Biochemist: Which surface of this Haloferax cupin does the antibody Fv cover?

Structural biologist: A patch of strands and loops, rich in acidic residues, with some basic and hydrophobic ones among them. All structures and binding outcomes here come from computation, not measurement.

Biochemist: The target is MSDSRPEPVVKRGGDIDYEAVGAAEGMSKGVLVSDADGAPNFAIRRFVLDAGASVPKHTNEVEHEQHVLSGRYVVGIEDEEYEVEAGDSIFIPAGTVHWYRNESSEEGSFLCAVPNGDDTIQVVDDE

The starting Fv is VH: QVQLKQSGPGLVQPGGSLSITCTVSGFSLTIYGVHWVRQSPGKGLEWLGVIKSKGKIKYNTPFTSRLSINKDNSKSQVFFKMNSLQSNDTAIYYCAREPSGPPGELYYWGQGTLVTVSA VL: DIQMTQSPVILSVSPGERVSFSCRASQSVGRSLHWYQQRTNGSPRLLIKYATTLLSGIPSRFSGSGSGTDFTLSINSVESEDIADYYCQQSRMGLSTFGAGTKLELK

Predicted structure:
């Protein structure tokens, strides 16, 4: 085996940079661990949904596995709507249309694991 | 350009049935749901139901027993059928498209179909 | 089922006056509340989505406020073109209910 094994890393929560998700209103993203840290297979991100956040219908080329950390919000997956809360888990297959809306007065957040690869948000275009 | 075109007006006998076709263009029924709303002088606007992009249907509770919504994605058509009409079903019936954002508001509307139920 | 109550049934105002339309939900709808204008012989026209977001092309004299159960649509200086019926709509969890409407007329 190569001696290129990635080194272990611990990243402190206070050092995570959060950036607004441009396709959304009121969503921000923090990359917790990823291939930039030497993780070869998948990344873990934390998303924050502000009170009133609205994320349009979109797809992703890779699957998303999610776990709700805080708050209560709505996830649309194809034709179904689910109210989710802290402790719930969500699987969104690749290419599946989904959206989010935080109708509450409190912030929501979730972890999201994705395989390495193209995680570009494909907003559903009606024109 | 997003458009919803509805079939023409109807005259229905009491106890009869209503059928309206909403033909859409500028968007795909495999991506967007279509809602039905009616407007009557006594009740104003009244939501009747929706057919979602994958075919799930939700009806407003009072109408569940007599309303049927279907679609043909390849023809870009949504079919509205309501049975057992009475005089208080006289209204303008509209189809309307779901938004590109999370479902909720209705921005694109058909021109409306006047339906009169007469004795 | 969520019931939507609009008040008053009729608003009679002079041009240039501020007017407010009330909409109350029987249970919380969060911010999933939308306002429509309908002029005589017209289809409904969306003015405001999600309680406060003014649609592009709608005059800035229109505004919306509220959350939960109590919502207000305001016109800060009524113009003659604003003569119409106004409806609120809740859309929580993919179900929808309209209020009975408020008629705006000029004195």
């Amino acid at each position: 085996m190569s001696d290129s094994r990635p080194e272990p890393v611990v990243k402190r929560g206070g050092d995570i940079d959060y950036e607004a998700v441009g396709a959304a209103e009121g969503m921000s993203k923090g990359v917790l661990v990823s291939d930039a840290d030497g993780a070869p297979n998948f990344a873990i991100r934390r998303f924050v949904l502000d009170a009133g956040a609205s994320v349009p219908k979109h797809t992703n080329e890779v699957e998303h596995e999610q776990h709700v950390l805080s708050g209560r919000y709505v996830v649309g997956i194809e034709d179904e709507e689910y109210e989710v809360e802290a402790g719930d888990s969500i699987f969104i297959p690749a290419g599946t249309v989904h959206w989010y809306r935080n109708e509450s007065s409190e912030e929501g957040s979730f972890l999201c694991a994705v395989p390495n690869g193209d995680d570009t948000i494909q907003v559903v275009d009606d024109e | 350009q997003v458009q919803l075109k509805q079939s023409g007006p109807g005259l229905v006998q009491p106890g009869g049935s209503l059928s309206i076709t909403c033909t859409v263009s500028g968007f795909s029924l495999t991506i967007y749901g279509v809602h039905w709303v009616r407007q009557s002088p006594g009740k104003g606007l009244e939501w009747l139901g929706v057919i979602k992009s994958k075919g799930k249907i939700k009806y407003n509770t009072p109408f569940t027993s007599r309303l049927s919504i279907n679609k043909d994605n390849s023809k870009s058509q949504v079919f509205f059928k309501m049975n057992s009409l009475q005089s208080n079903d006289t209204a303008i019936y509209y189809c309307a498209r779901e938004p590109s954002g999370p479902p909720g508001e209705l921005y694109y509307w058909g021109q409306g179909t006047l339906v009169t139920v007469s004795a | 089922d969520i019931q939507m109550t609009q008040s008053p049934v009729i608003l009679s105002v002079s041009p240039g006056e501020r007017v407010s339309f009330s909409c109350r939900a029987s249970q919380s709808v969060g911010r999933s509340l939308h306002w429509y204008q309908q002029r005589t012989n017209g289809s409904p026209r969306l003015l405001i989505k999600y309680a406060t977001t003014l649609l592009s092309g709608i005059p800035s004299r229109f505004s919306g406020s509220g959350s939960g159960t109590d919502f207000t649509l305001s016109i800060n200086s009524v113009e003659s073109e604003d003569i119409a019926d106004y409806y609120c709509q809740q859309s929580r969890m993919g179900l929808s209910t309209f209020g009975a409407g408020t008629k705006l007329e000029l004195k």

Numbering is sequential along each chain, and the parent is the best design so far. VL Gly30, in CDR-L1, only grazes target Glu103. How would G30D change the predicted interaction?

Structural biologist: It would strengthen it, so this becomes the parent. The aspartate forms a salt bridge with target Arg72, apparently outweighing repulsion from target Glu83 and Glu103. VL Arg92 also gains a salt bridge to that Glu103.

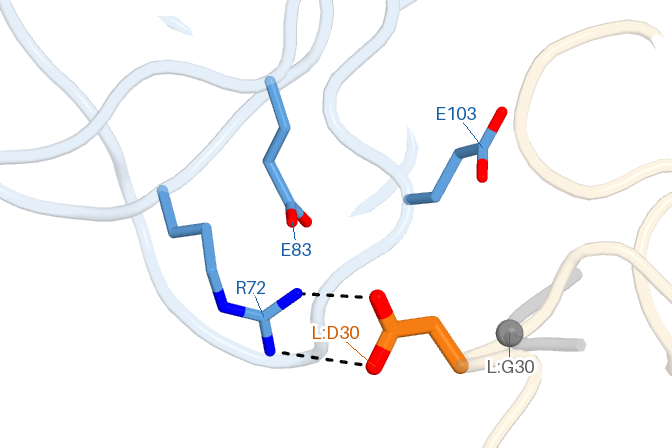
VL G30D with target Arg72, Glu83 and Glu103; old side chains are gray, new ones orange and target residues blue. Here and below, any dashes link polar atoms that lie close in one sampled model; only those that persist from model to model count as bonds in the text.

Biochemist: VH Ile31, in CDR-H1, rests against target Val124. Is the I31Y design predicted to bind worse?

Structural biologist: No, it is about equivalent, and the parent stays. Tyrosine meets the same valine, so its extra bulk seems to add nothing.

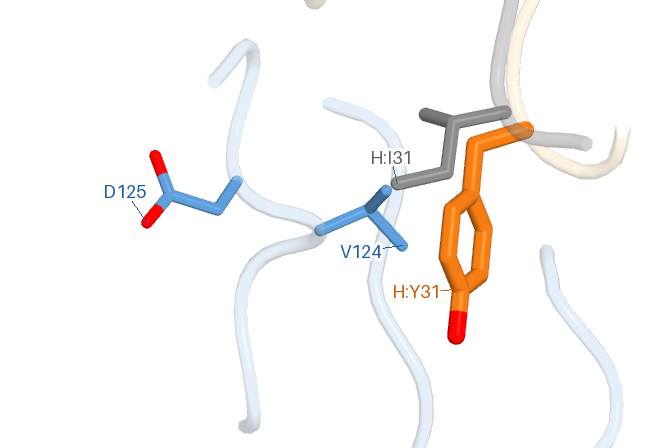
VH I31Y with target Val124 and Asp125.

Biochemist: VH Tyr32 hydrogen-bonds to target Asp125, and VH Pro102 lies against target Trp99 and Arg101. In CDR-L3, VL Arg92 pairs with target Glu83 and Glu103, while VL Met93 covers target Val74 and Glu81 through Glu83. Good or bad for predicted binding: VH Y32F and P102V with VL R92K and M93F?

Structural biologist: Very bad. No reliable bound arrangement emerges. Reshaping several contact residues may spoil the fit, but I can't blame any one.

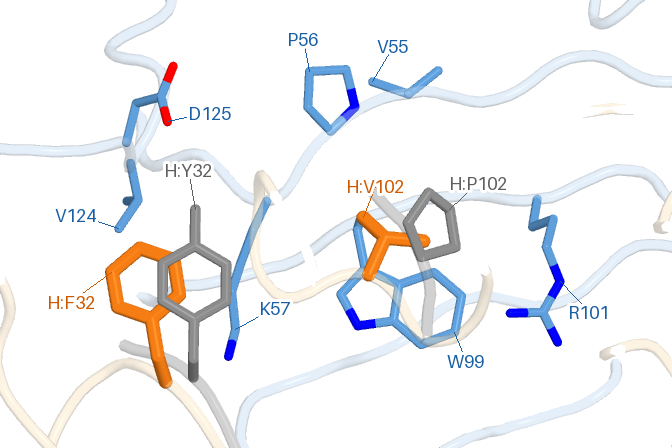
VH P102V and Y32F with target residues including Trp99, Arg101 and Asp125.

Biochemist: Should I expect VH Y32F alone, removing the hydroxyl that meets target Asp125, to boost binding?

Structural biologist: No, expect about the same, so we keep the parent. The phenylalanine settles against target Val124, while VH Val2 and Ser100 reach target Asp126. The hydroxyl looks dispensable.

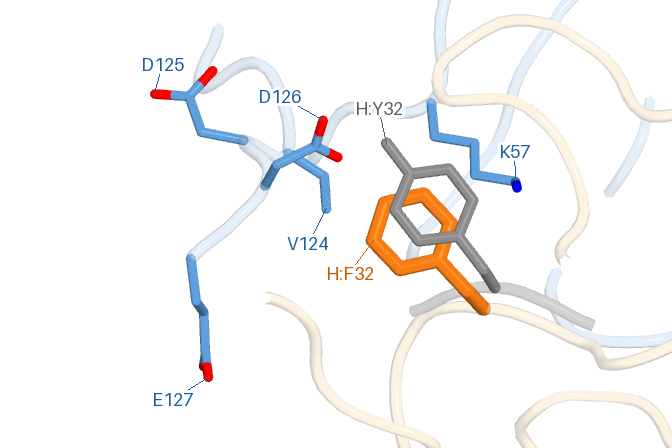
VH Y32F with target Lys57 and Val124 through Glu127.

Biochemist: VL Arg31 just brushes target Glu103. True or false: R31S changes predicted binding very little.

Structural biologist: False; it improves, and we carry it forward. Serine hydrogen-bonds to that glutamate's backbone, and the two backbones also bond directly. A small side chain probably lets the loop sit closer, although VH loses contacts with target Lys57 and Glu78.

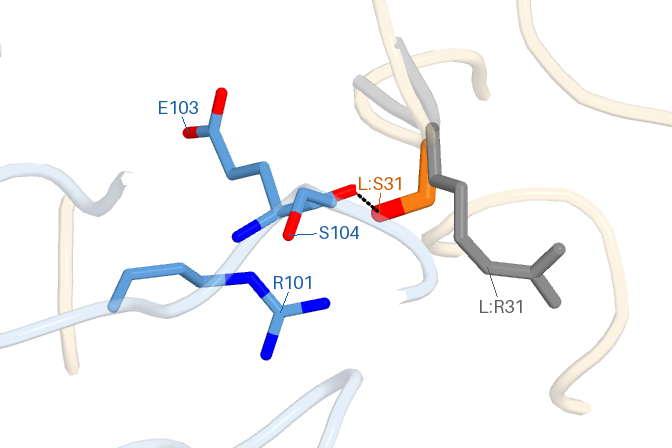
VL R31S with target Arg101, Glu103 and Ser104.

Biochemist: In CDR-H3, VH Arg97 has no lasting target contact, VH Pro99 skims target Lys57, and VH Gly101 skims target Pro56 and Lys57. VL Ser32 hydrogen-bonds to target Glu103. How would VH R97P, P99T and G101S with VL S32N affect the interaction?

Structural biologist: They are predicted to strengthen it, and all four enter the parent. VH Ser101 lies against target Pro56 and bonds to the Lys57 backbone. VL Asn32 keeps its hydrogen bond and adds packing against target Glu103. VH Pro97 and Thr99 make no lasting contact, though they might shape the loop. The credit belongs to the set.

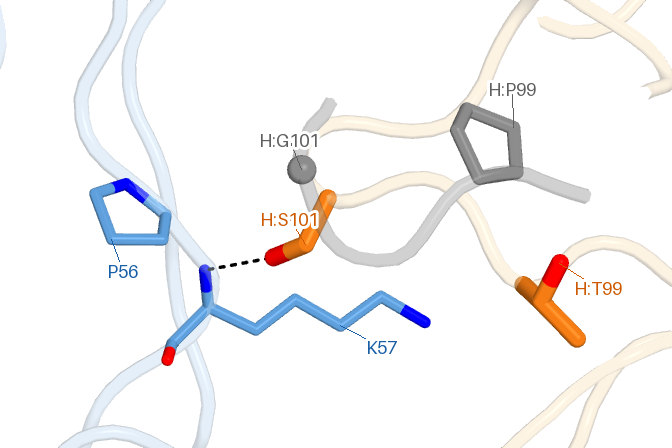
VH G101S and P99T with target Pro56 and Lys57.

Biochemist: VL Asp30 pairs with target Arg72 and touches target Glu103 and Ser104. Is the D30N design a worse binder in the predictions?

Structural biologist: Yes, it is worse. Asparagine still touches target Glu103, but loses the salt bridge and the Ser104 contact. The two side chains are similar in shape, so charge probably matters here.

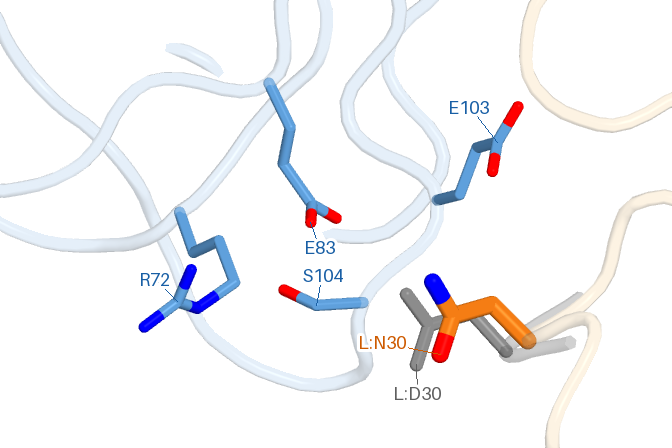
VL D30N with target Arg72, Glu83, Glu103 and Ser104.

Biochemist: VH Phe27, in CDR-H1, has no persistent contact with the target. Is F27Y good or bad for modelled binding?

Structural biologist: Neither, and it isn't adopted. Tyrosine makes no persistent contact either, so its hydroxyl presumably finds no partner on the target.

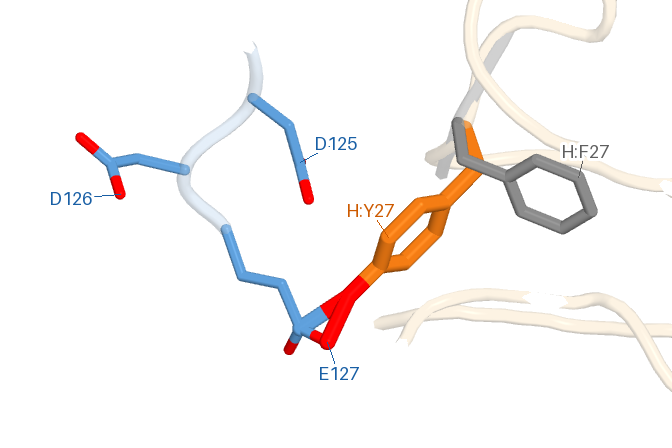
VH F27Y with target Asp125, Asp126 and Glu127.

Biochemist: VH Ser101 touches target Pro56 and bonds to the Lys57 backbone. Should I expect a boost from S101A?

Structural biologist: No, expect a decline. Alanine touches both residues but has no hydroxyl, and losing that hydrogen bond is the likely cost.

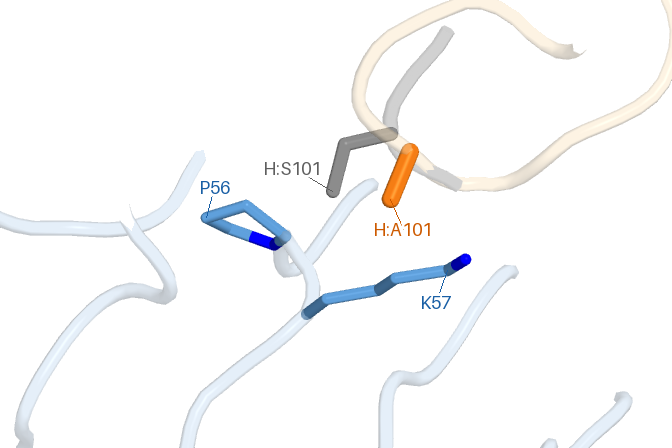
VH S101A with target Pro56 and Lys57.

Biochemist: Beside that serine, VH Pro102 contacts target Val55, Trp99 and Arg101. VL Asp30 pairs with target Arg72, and VL Asn32 bonds to target Glu103. True or false: VH S101G and P102F with VL D30F and N32S make little difference to predicted binding.

Structural biologist: False; it deteriorates sharply. VH Phe102 touches more of the target, and VH Gly101 and VL Ser32 still form hydrogen bonds. But VL Phe30 can't make the salt bridge, and VL Ser31 loses its backbone-to-backbone bond. Those losses may outweigh the added packing, though the changes can't be separated.

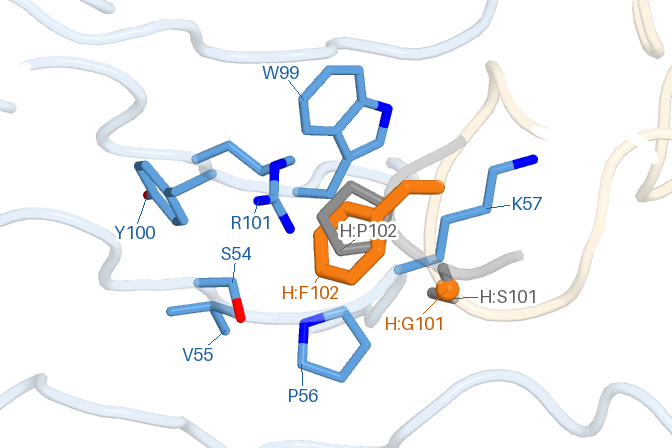
VH P102F and S101G with target Ser54 through Lys57 and Trp99 through Arg101.

Biochemist: VH Ser28 has no regular target contact, and VH Lys56, in CDR-H2, pairs with target Glu80. VL Ser31 bonds to the target Glu103 backbone, and VL Tyr50, in CDR-L2, leans on and hydrogen-bonds to target Arg101. What would VH S28A and K56V with VL S31D and Y50T do?

Structural biologist: They would greatly weaken predicted binding. VH Ala28 stays clear of the target. VH Val56 keeps a backbone bond to target Asp79 but loses the salt bridge. VL Asp31 trades its backbone bonds for a salt bridge with target Arg101, which VL Thr50 hardly reaches. One new ion pair apparently can't offset the combined losses.

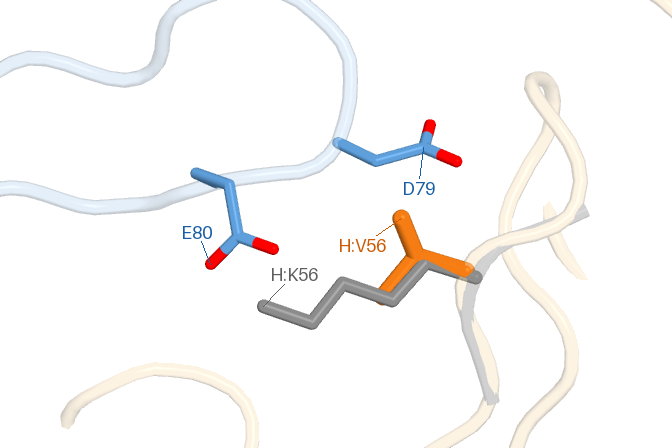
VH K56V with target Asp79 and Glu80.

Biochemist: VH Glu98 paired with target Lys57 at the start, but has no stable target contact in the parent. Is the E98K design predicted to bind worse?

Structural biologist: Yes, far worse, with no trustworthy placement on the target. The parent's contacts don't explain this. Reversing the charge might repel target Lys57 or disturb CDR-H3.

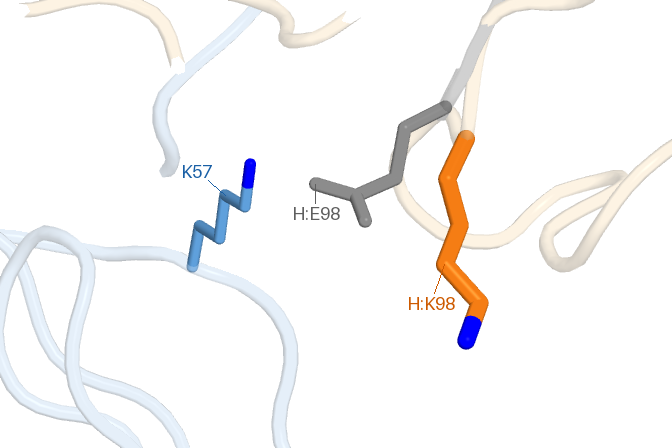
VH E98K overlaid on the parent's pose, with target Lys57.

Biochemist: VH Ile31 touches target Val124 and makes a backbone bond to target Lys57, while VH Tyr32 only skims that region. VH Pro103 sits against target Trp99, and VL Arg92 pairs with target Glu83 and Glu103. Good or bad: VH I31M, Y32Q and P103H with VL R92S?

Structural biologist: Very bad for predicted binding, and the complex can't be modelled with confidence. Serine can't make those salt bridges, and histidine may fit the tryptophan less well than proline, but neither change is isolated.

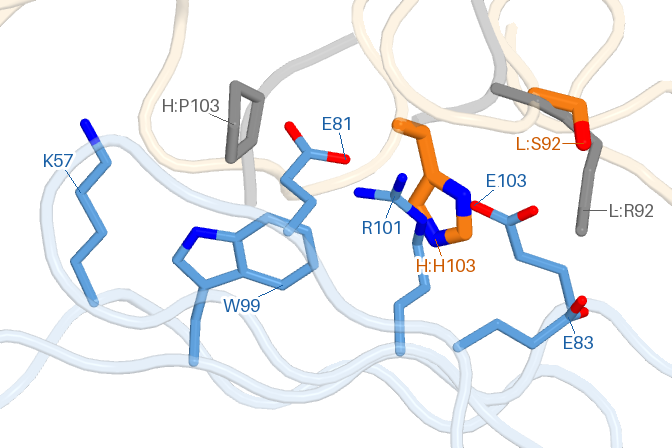
VH P103H and VL R92S overlaid on the parent's pose, with target residues including Glu83, Trp99 and Glu103.

Biochemist: VL Tyr50 gives target Arg101 both packing and a hydrogen bond. Should I expect Y50S to improve binding?

Structural biologist: No, expect it to weaken. Serine seems too short to reach. VH Pro102 and VL Asn32 gain hydrogen bonds to that arginine, but VL Ser31 loses its backbone-to-backbone bond with target Glu103.

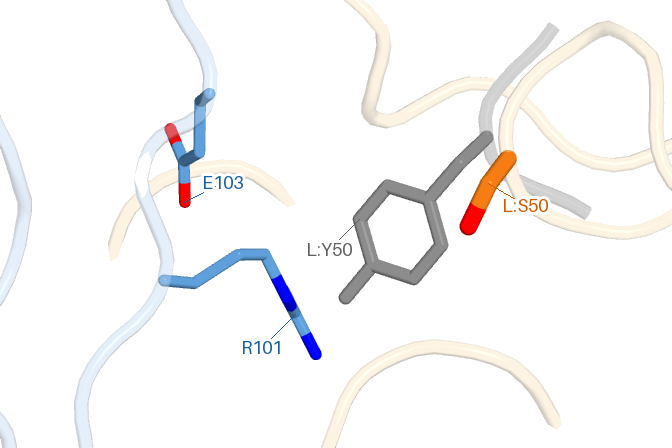
VL Y50S with target Arg101 and Glu103.

Biochemist: VH Tyr32 lightly brushes target Lys57 and Val124 through Asp126. True or false: Y32V leaves predicted binding much as it is.

Structural biologist: True, so the parent stands. Valine makes no lasting contact, and the salt bridge between VH Lys52 and target Glu81 disappears. Neither that bridge nor the ring seems essential.

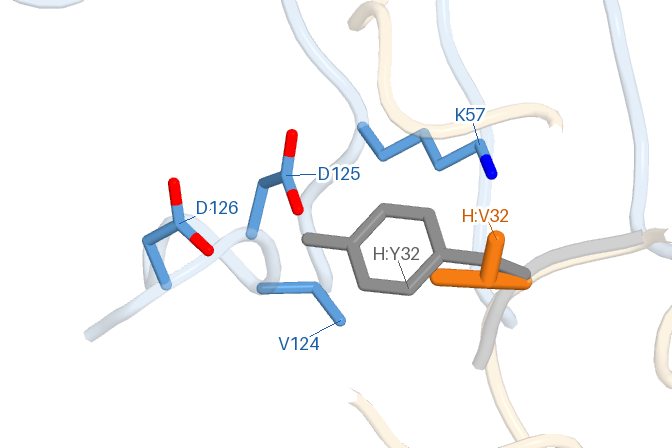
VH Y32V with target Lys57, Val124, Asp125 and Asp126.

Biochemist: How would VL Y50R, replacing the tyrosine against target Arg101, alter the modelled interaction?

Structural biologist: It would weaken it. Arginine reaches far enough to touch, but brings two positive charges together, which probably costs binding. VL Ser31 again loses its backbone-to-backbone bond.

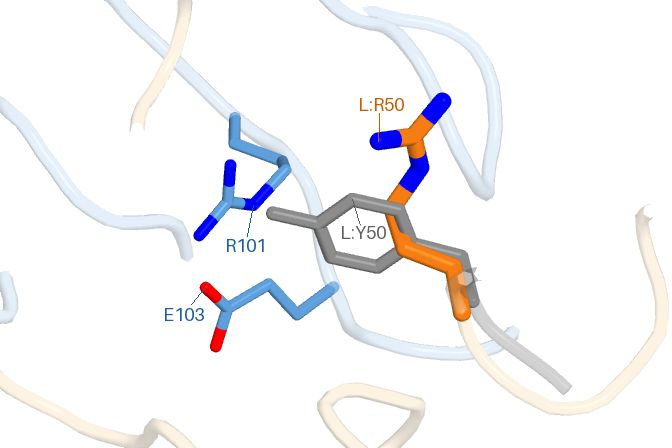
VL Y50R with target Arg101 and Glu103.

Biochemist: And VL Y50I, at that same contact with target Arg101? Is it predicted to be worse than the parent?

Structural biologist: No, it is roughly equivalent, and tyrosine stays. Isoleucine keeps the packing without the hydrogen bond, while the VH Pro102 backbone gains a bond to that arginine. Alongside serine and arginine, this suggests that uncharged bulk is what counts.

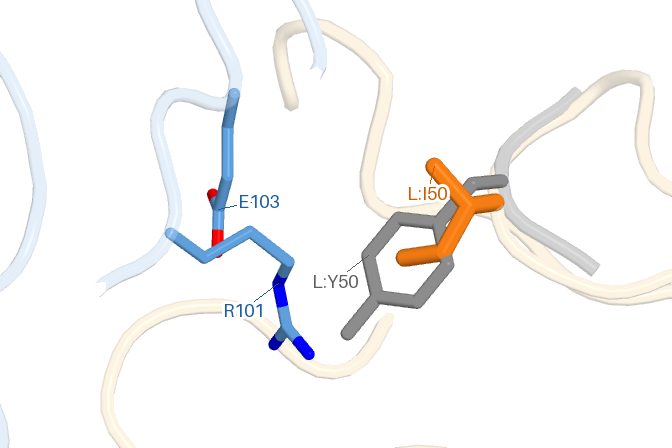
VL Y50I with target Arg101 and Glu103.

Biochemist: Which design is best overall?

Structural biologist: The one carrying VL G30D, R31S and S32N with VH R97P, P99T and G101S. It is predicted to bind far better than the start, with a confidently modelled interface.

Its sequence is VH: QVQLKQSGPGLVQPGGSLSITCTVSGFSLTIYGVHWVRQSPGKGLEWLGVIKSKGKIKYNTPFTSRLSINKDNSKSQVFFKMNSLQSNDTAIYYCAPETSSPPGELYYWGQGTLVTVSA VL: DIQMTQSPVILSVSPGERVSFSCRASQSVDSNLHWYQQRTNGSPRLLIKYATTLLSGIPSRFSGSGSGTDFTLSINSVESEDIADYYCQQSRMGLSTFGAGTKLELK

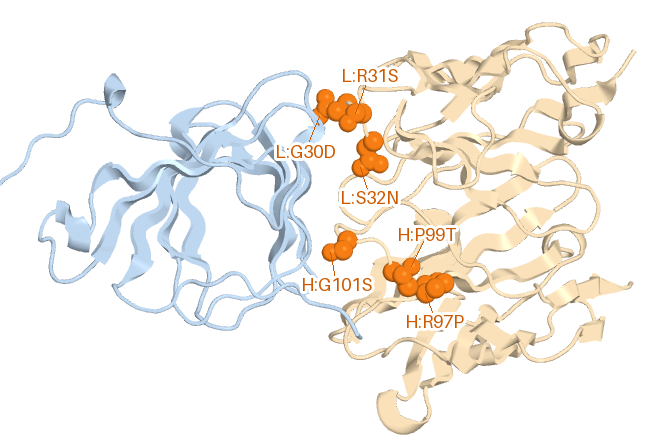
The whole final complex, with the target pale blue, the binder pale orange and side chains that differ from the start as orange spheres.

Biochemist: So what does this target want from a binder?

Structural biologist: The predictions favor a negative charge at VL 30 for target Arg72, a small polar residue at VL 31 for the target Glu103 backbone, and uncharged bulk at VL 50 against target Arg101. At VH 101 they favor a hydroxyl for the target Lys57 backbone.

The modelled interface also rests on residues never changed singly. CDR-H2 surrounds target Asp79 with hydrogen bonds, and VH Lys56 pairs with target Glu80. VH Pro102 and Pro103 cover target Trp99. VL Asn32 and Arg92 engage target Glu103, and VL Met93 covers target Val74.

VH 27, 31 and 32 tolerate the single changes tried, without predicted gain. The predictions argue against lysine at VH 98, a short or positive side chain at VL 50, and replacing several well-engaged residues at once.